The target is a response regulator from Spirosoma.

Target sequence: MKLTGHSISSRTASKPVRIFLVEDNEDQGTLIQKIVQQSLPNVQVIWARSPKEALVQLDAWTYQEWEIPKLILMDLYMPDRIDGLALLEYIKNMPFPLGQVPVVTFSSSDNSADILKTYELGASSYLKKPVDYDQWLLYFQTLGSYWLETVTLPANRYRL
Starting binder sequence: MSERKREVLEQLRRFLAEIRASGRPAIVRAYARDPETGREYPIQRMLIGPDASEEELRGMAEYLVKKEEGAELEPRIER

Modelled complex:
Amino acid sequence: MKLTGHSISSRTASKPVRIFLVEDNEDQGTLIQKIVQQSLPNVQVIWARSPKEALVQLDAWTYQEWEIPKLILMDLYMPDRIDGLALLEYIKNMPFPLGQVPVVTFSSSDNSADILKTYELGASSYLKKPVDYDQWLLYFQTLGSYWLETVTLPANRYRL
Amino acid sequence: MSERKREVLEQLRRFLAEIRASGRPAIVRAYARDPETGREYPIQRMLIGPDASEEELRGMAEYLVKKEEGAELEPRIER
């Protein structure tokens, strides 16, 4: 499988683009790493296996702005929905630039109240976990294109 | 369900039909209008895949309507 369109690895980049994955299920995290490696070969996945691990990594990045991920992928249930929502809220309240990193939440649930709440807390997208590998590949190819576009428009309103 | 939510949901359904026909995910963009200057600002991007559910669209529509309070929203689909 090959990545179409823009190359993530430009001649001016000295490090691979990073995606931060927050997922407590080992099988799911391993699957996502494989999919990213196949669909986005110049992207590095940094994987936190719990909200606590995620907070440690996020804190470290407050001192290393050029090391921060371009995209955060997080499971909503870790293990419960309240844990995922709390982490999402924490990330989006972090100071610039970390609070502006796009966050895509993903879940086996398509409950409209969960979706509404994640958008209210500042998520960039909500993704219902697909059931097959080919759909995962398609979504990650599109997410690659998506986070390149988010560099152009900050999440904050310009008129504040 | 409010009339405005129904209108937004119907627009999302039409876009989902196009997305399903193409088999490719697409980005919906919503804009707010500054009532003082008349300028439009993008305020939300939503990735919608061909496997999106009706329940998923309802959550999106409700969020977009809530964001419309004090601002005008015009969702667009961009690929």
């Amino acid at each position: 499988m090959k990545l179409t369109g823009h190359s993530i690895s430009s001649r001016t980049a000295s490090k691979p683009v990073r995606i931060f994955l927050v997922e407590d299920n080992e099988d799911q995290g391993t699957l996502i790493q494989k999919i990213v490696q196949q669909s986005l070969p110049n992207v590095q996945v940094i994987w936190a296996r719990s909200p606590k691990e995620a907070l440690v990594q996020l804190d470290a990045w407050t001192y290393q702005e050029w090391e921060i991920p371009k995209l955060i992928l997080m499971d909503l249930y870790m293990p419960d929905r309240i844990d995922g929502l709390a982490l999402l809220e924490y990330i989006k309240n972090m100071p610039f630039p970390l609070g502006q990193v796009p966050v895509v939440t993903f879940s086996s649930s398509d409950n409209s109240a969960d979706i509404l709440k994640t958008y209210e807390l500042g998520a960039s997208s909500y993704l219902k976990k697909p059931v097959d590998y080919d759909q995962w590949l398609l979504y990650f190819q599109t997410l690659g294109s998506y986070w390149l576009e988010t560099v152009t428009l900050p999440a904050n309103r310009y008129r504040l | 369900m409010s009339e405005r939510k129904r209108e937004v949901l119907e627009q999302l359904r039409r876009f989902l039909a196009e997305i399903r026909a193409s088999g490719r995910p697409a980005i919906v963009r919503a804009y707010a209008r500054d009532p003082e200057t008349g300028r439009e600002y993008p305020i939300q991007r939503m990735l919608i895949g061909p496997d999106a559910s009706e329940e998923e669209l309802r959550g999106m529509a409700e969020y977009l309507v809530k964001k419309e309070e004090g601002a005008e929203l015009e969702p667009r689909i961009e690929r």

Every structure and every binding outcome in this talk comes from a structure prediction model; none of it was measured in a laboratory.

We begin with a pair of mutations on strand 2 of the binder: Y to H at position 41 and I to V at position 43. Our calculations indicate that the pair is neutral toward complex formation with the target, so the starting design remains the running best. The binder's Y41 only grazes the target's Y158, and H41 loses even that. Position 43 has no steady contact before or after. Changes this far from the main contact surface probably have little to act on.

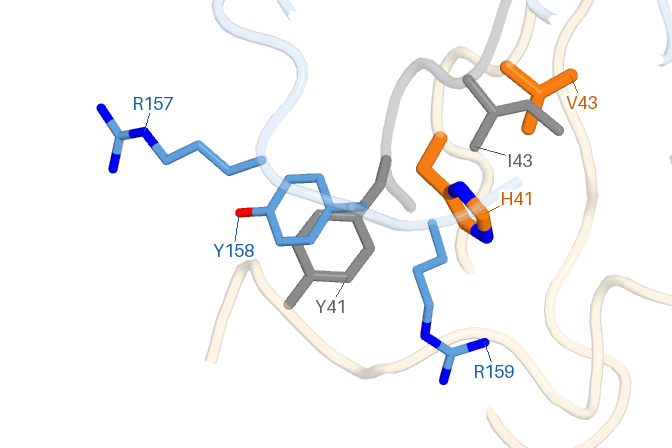
Close-up of Y41H and I43V, with the old side chains in gray, the new ones in orange and the target's R157, Y158 and R159 in blue. Dashes in these pictures mark polar contacts in a single prediction; a bond that most other predictions lack is treated as absent in the text.

The next variant carries F to H at position 15, in helix 1, and L to M at position 47, in strand 2. When you put both into the binder, predicted affinity for the target rises, and this variant becomes the running best. Position 15 has no steady contact with the target either way. L47 already lies against the target's Y139, T142 and L143, while its backbone hydrogen-bonds to S125. M47 keeps all of that and also reaches the target's L127. A longer, flexible, greasy side chain plausibly suits this pocket, though the two mutations are not separated.

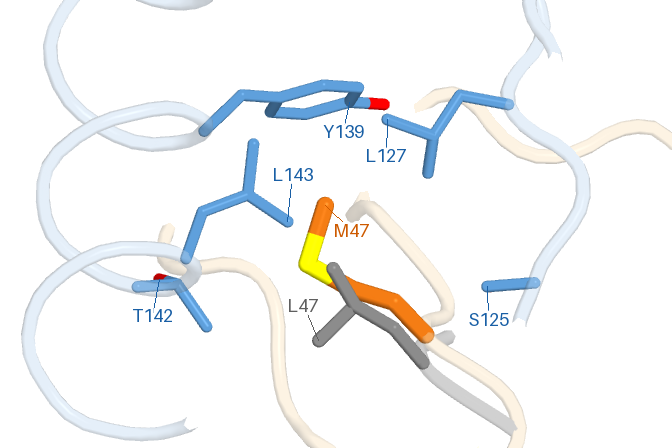
Close-up of L47M beside the target's S125, L127, Y139, T142 and L143.

Now two changes on strand 2: R to F at position 45 and M to H at position 47. Scored together. Verdict: a large predicted loss, and the running best stays. F45 trades the target's Y146 for W147. H47 hydrogen-bonds to the target's S125 and W147 but gives up L127, T142 and L143. Perhaps a polar ring is a poor substitute for methionine among those hydrophobic neighbors, new hydrogen bonds or not.

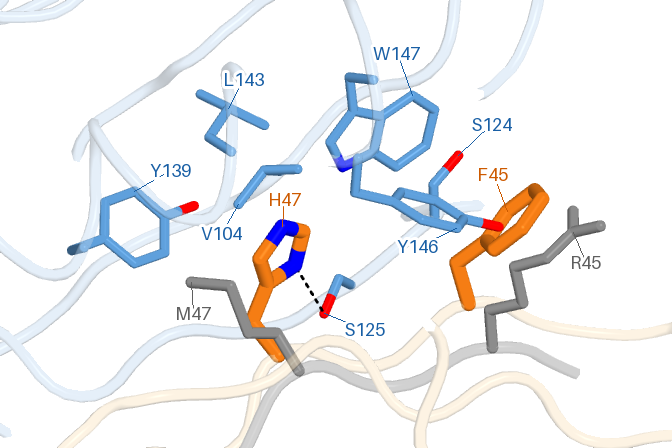
Close-up of M47H and R45F with the target's V104, S124, S125, Y139, L143, Y146 and W147.

Here three mutations go in at once: D to T at position 51, E to W at position 56 and M to R at position 60. Judged against the running best, the trio confers much diminished predicted binding to the target, and it is dropped. Beforehand, D51 hydrogen-bonds to the target's Y139, E56 lies against D110 and I115, and M60 lightly meets I115, Y119 and Y126. Afterwards the model offers no placement we can trust, so the new contacts can't be read. One likely problem is R60, which brings a charge to a largely hydrophobic spot.

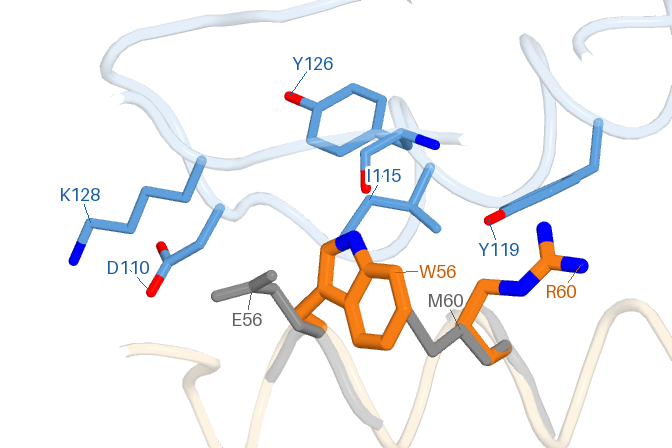
Close-up of E56W and M60R, laid onto the earlier design's pose, with the target's D110, I115, Y119, Y126 and K128.

Next come I to L at position 27, in strand 1, and E to R at position 55, in helix 2. Following these mutations, the complex with the target is modelled as far less stable, and the running best is unchanged. I27 rests against the target's T142, Y146 and W147. E55 hydrogen-bonds to S112, both its side chain and its backbone, and sits beside D110. The variant has no reliable pose. Losing the glutamate's acid group is a plausible cost, but the pair doesn't isolate it.

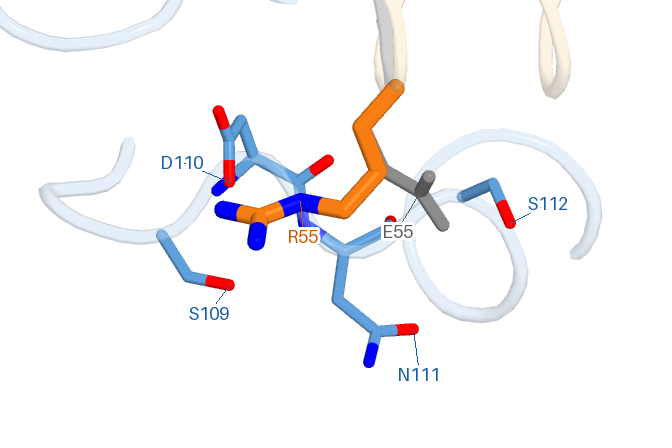
Close-up of E55R, laid onto the earlier design's pose, with the target's S109, D110, N111 and S112.

This variant brings in charge three times: I to K at position 27, M to K at position 46 and S to D at position 53. Our calculations indicate that the set strongly disfavors complex formation with the target, so it is not kept. I27 had been against the target's T142, Y146 and W147, M46 against Y119, and S53 hydrogen-bonded to D110. No dependable pose replaces those contacts. The lysines, we infer, are poorly matched to surfaces that had been meeting hydrophobic side chains.

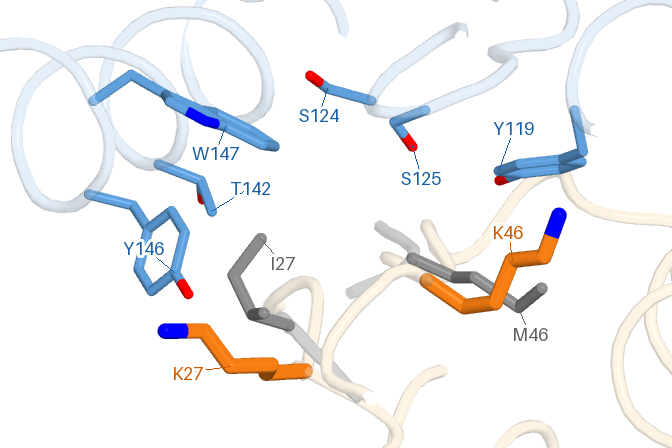
Close-up of I27K and M46K, laid onto the earlier design's pose, with the target's Y119, S124, S125, T142, Y146 and W147.

Back to position 27, this time I to Y, along with E to N at position 55 and M to L at position 60. When you put all three into the binder, predicted affinity for the target falls steeply, and the running best holds its place. The same I27 and E55 contacts are at stake, plus M60's light touch on the target's I115, Y119 and Y126. Again the model can't place the variant confidently. Asparagine is shorter than glutamate and uncharged, so it may not replace E55's hold on S112.

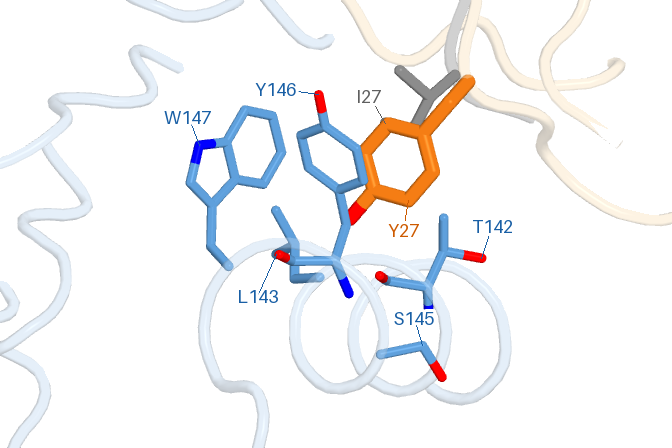
Close-up of I27Y, laid onto the earlier design's pose, with the target's T142, L143, S145, Y146 and W147.

Consider M to D at position 46, P to Q at position 50 and Y to V at position 63. Scored as a set. Verdict: a large predicted loss, with nothing carried forward. M46 had been against the target's Y119, P50 against Q135, and Y63, on helix 2, against L116, Y119 and E120. The variant's pose is too uncertain to interpret. Valine is much smaller than tyrosine and has no ring, so it probably covers less of that surface.

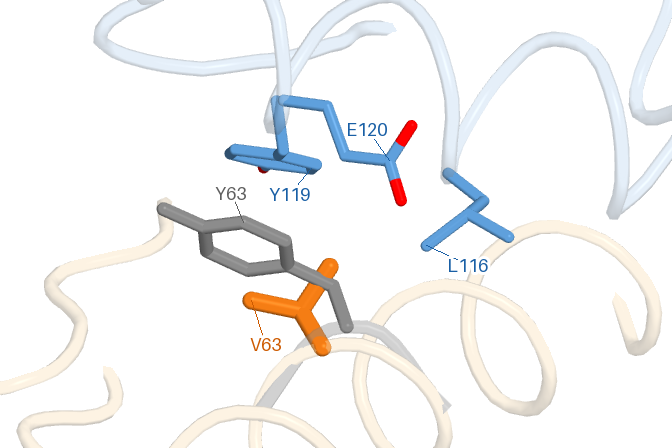
Close-up of Y63V, laid onto the earlier design's pose, with the target's L116, Y119 and E120.

Now M to V at position 47, G to D at position 49 and G to I at position 59. Judged against the running best, the combination confers far weaker predicted binding to the target, and we set it aside. M47 fills the space beside the target's L127, Y139, T142 and L143. G49 lightly meets Y139, and G59 does the same with S112, I115 and L116. With no trustworthy pose, the fault can't be assigned, though valine is hydrophobic yet shorter than methionine and may not reach as far.

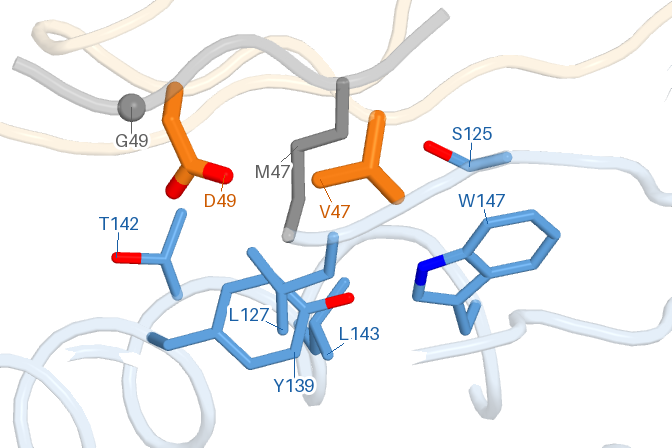
Close-up of M47V and G49D with the target's S125, L127, Y139, T142, L143 and W147.

The next two mutations both install aromatic rings: M to Y at position 46, in strand 2, and E to F at position 78, in strand 3. Following them, the complex with the target is modelled as far more stable, and this variant is the new running best. Y46 stays against the target's Y119 and adds S124. F78 remains against Y146, as E78 was. The pose shifts too: Q44's side chain now hydrogen-bonds to the backbone of the target's G122, and R45's backbone to S124. An aromatic residue plausibly suits the tyrosine at each site, but we can't divide the credit.

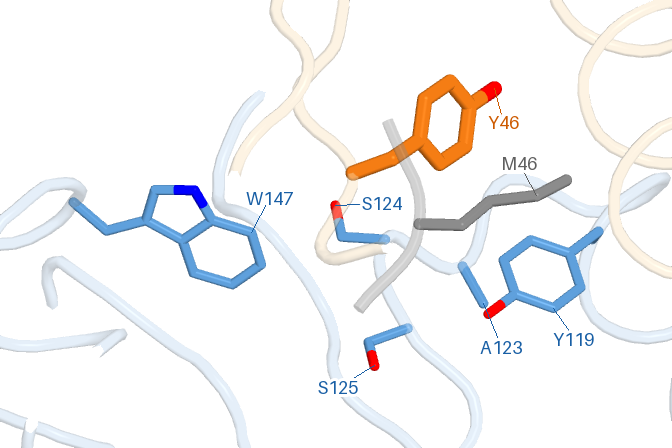
Close-up of M46Y with the target's Y119, A123, S124, S125 and W147.

On helix 2, we change E to F at position 56 and Y to H at position 63. Our calculations indicate that this pair strongly disfavors complex formation with the target, and the running best stays. E56 had hydrogen-bonded to the target's Y119; F56 can't do so with its side chain and lies against D110, I115 and Y126 instead. H63 moves from L121 and G122 to L116 and Y119, keeping E120. The shifted pose also loses Q44's bond to G122. Putting a greasy ring beside the charged D110 may be part of the cost.

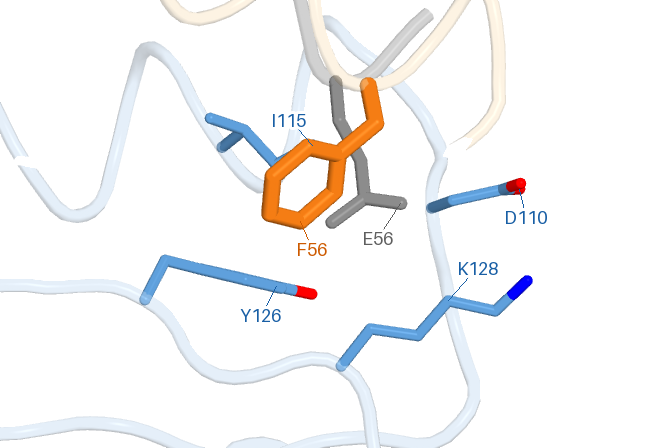
Close-up of E56F, with the old binder laid onto the new pose, and the target's D110, I115, Y126 and K128.

Take Y to L at position 46, with R to V at position 79. When you put both into the binder, predicted affinity for the target drops sharply, and neither is kept. L46 still meets the target's Y119 but loses S124, and the backbone hydrogen bonds from R45 and M47 to S124 disappear as the pose shifts. R79 had only skimmed Y146. Leucine is hydrophobic but has neither a ring nor a hydroxyl, which may be what matters at position 46.

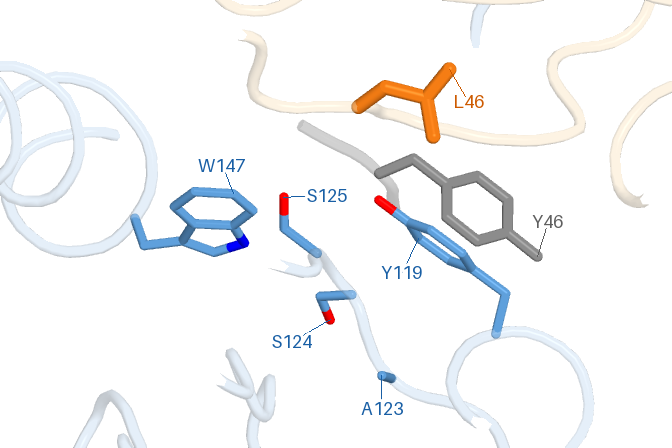
Close-up of Y46L with the target's Y119, A123, S124, S125 and W147.

Two small-looking changes follow: Q to E at position 44 and E to D at position 56. Scored together. Verdict: a large predicted loss, and the running best stands. Q44 had hydrogen-bonded to the target's S124 and to the backbone of G122, while E56 hydrogen-bonded to Y119 and lay against I115. No confident pose shows what replaces them. Aspartate keeps the charge but is shorter, so it may fall short of Y119; the new charge at position 44 is an equally open suspect.

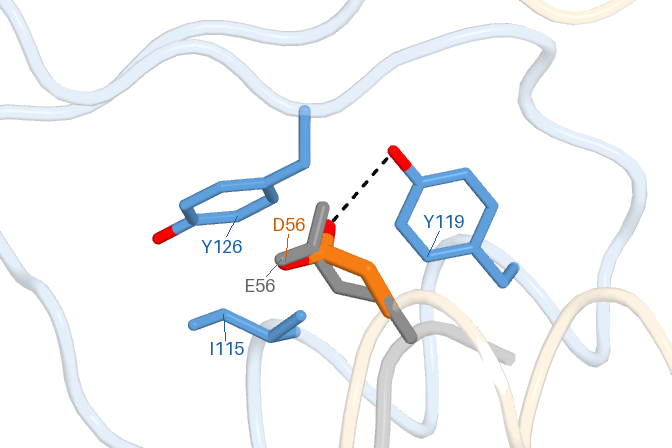
Close-up of E56D with the target's I115, Y119 and Y126.

Position 44 again, now Q to L, with K to R at position 67. Judged against the running best, the pair confers much poorer predicted binding to the target, so it goes no further. L44 has no steady contact, and position 67 has none before or after. Elsewhere, K66 gains a salt bridge with the target's E120, but Y46 loses Y119 and R45's backbone loses S124. The simplest inference is that leucine's side chain can't form the hydrogen bonds glutamine made.

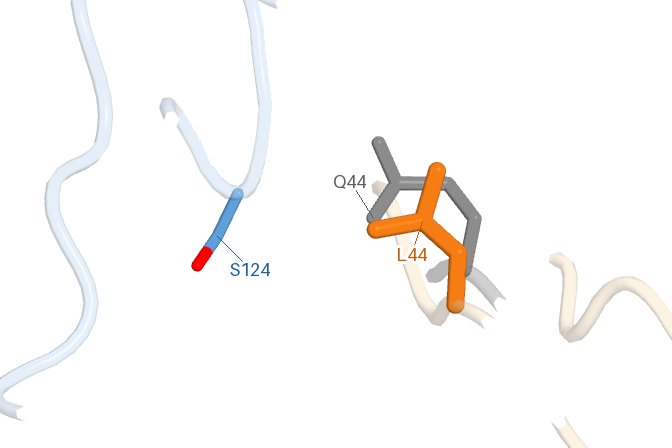
Close-up of Q44L, with the old binder laid onto the new pose, and the target's S124.

We return to Y to L at position 46, now paired with F to I at position 78. Following these mutations, the complex with the target is modelled as much less stable, and the running best is retained. L46 again holds the target's Y119 without S124, and the backbone bonds to S124 are lost again. I78 still touches Y146. Both changes remove an aromatic ring, which may weaken the match to the target's tyrosines.

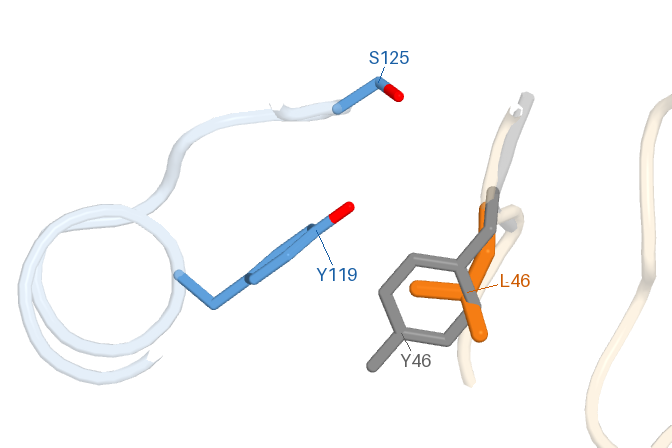
Close-up of Y46L, with the old binder laid onto the new pose, and the target's Y119 and S125.

Next, Y to M at position 46, together with K to R at position 67. Our calculations indicate that the pair disfavors complex formation with the target, this time by a plain rather than a large margin, and the running best stays. M46 keeps Y119 but not S124, and the backbone bonds to S124 go once more. R67 merely skims the target's L160. Methionine fills space but, like leucine, lacks the ring and hydroxyl.

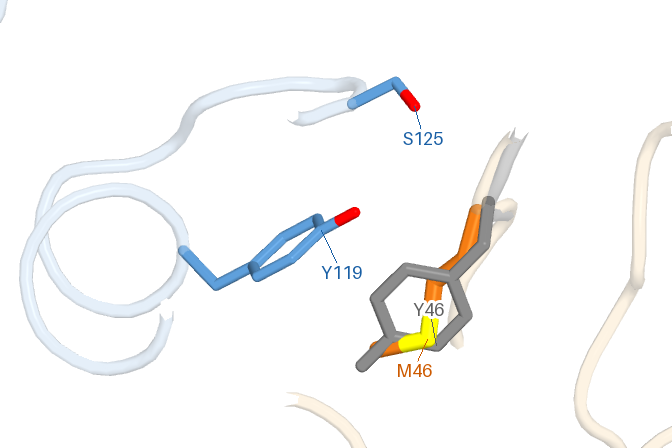
Close-up of Y46M, with the old binder laid onto the new pose, and the target's Y119 and S125.

This variant works at the edge of the interface: E to P at position 69, I to L at position 77 and R to M at position 79. When you put all three into the binder, predicted affinity for the target rises, and the variant becomes the running best. Positions 69 and 77 have no steady contact with the target, and M79 touches Y146 as lightly as R79 did. The one gain is P25 reaching T142. These contacts don't really explain the improvement.

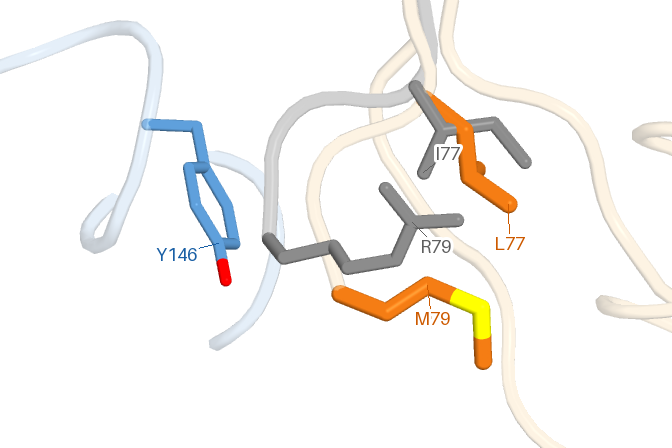
Close-up of R79M and I77L with the target's Y146.

Now M to Y at position 47 and E to H at position 56. Scored as a pair. Verdict: neutral by prediction, so the running best remains. Y47 keeps the target's T142, gives up L127, Y139 and L143, and picks up Y146 and W147. H56 stays against I115 and Y119 without the hydrogen bond. P25 loses its neighbors. Tyrosine's large ring may compensate by meeting other aromatic residues.

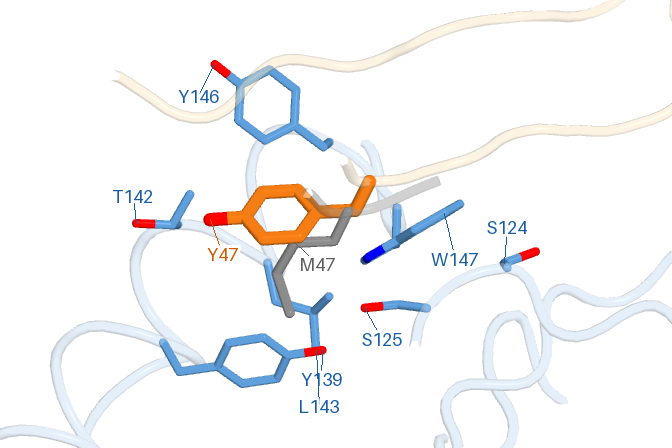
Close-up of M47Y with the target's S124, S125, Y139, T142, L143, Y146 and W147.

One more look at position 44: Q to E, with M to S at position 79. Judged against the running best, the pair confers far weaker predicted binding to the target, and it is not adopted. E44 gains a salt bridge with the target's K92 and a hydrogen bond to S124, but loses the one to G122's backbone. S79 still only brushes Y146. The contacts alone don't account for so large a drop; a charge may simply be costly here.

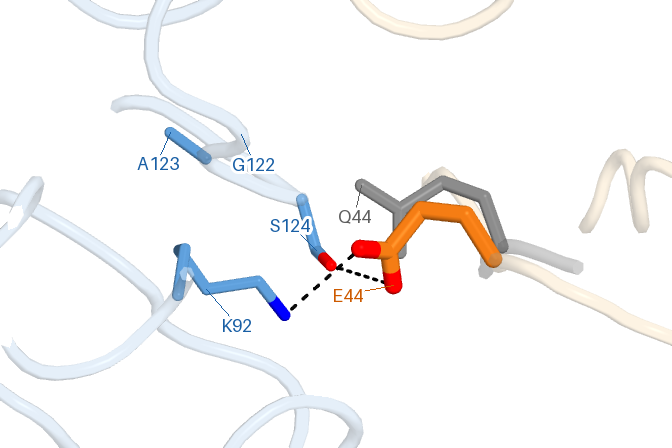
Close-up of Q44E with the target's K92, G122, A123 and S124.

The overall best is therefore the variant with P69, L77 and M79, which also carries H15, M47, Y46 and F78 from earlier rounds. It is predicted to bind far better than the starting design.

Final binder sequence: MSERKREVLEQLRRHLAEIRASGRPAIVRAYARDPETGREYPIQRYMIGPDASEEELRGMAEYLVKKEPGAELEPRLFM

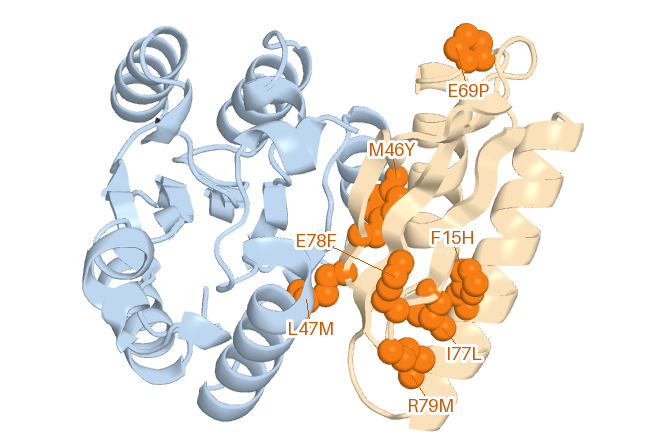
The whole final complex, with the target in pale blue, the binder in pale orange and the side chains that differ from the start as orange spheres.

So what does this target want from a binder? The predictions favor a strand 2 that pairs with the target's S124 and S125 through its backbone while its side chains do three different jobs. Position 44 wants a neutral, hydrogen-bonding glutamine: leucine and glutamate both came with large losses. Position 46 favors tyrosine, against Y119 and S124; leucine and methionine lagged behind it, and variants with lysine or aspartate fared badly. Position 47 wants a long or large hydrophobic residue among L127, Y139, T142 and L143. Methionine does well and tyrosine seems tolerated, while valine and histidine appeared only in losing combinations.

On helix 2, keep E55 near S112 and Y63 near E120, L121 and G122, since every variant that replaced either one lost heavily, always in company. Position 56 is subtler. Glutamate is the safe choice, and tryptophan, phenylalanine and aspartate all sat in losing variants, yet histidine held level without the hydrogen bond to Y119. That bond may help, but it doesn't look indispensable.

Around Y146, I27 and F78 supply hydrophobic contact. Replacements at 27 always failed alongside other changes, and F78 arrived with Y46, so the evidence for each alone is thin. What to avoid is clearer: new charges on strand 2 where it faces Y119 and S124, and the assumption that an added salt bridge or hydrogen bond must pay for the contacts it displaces.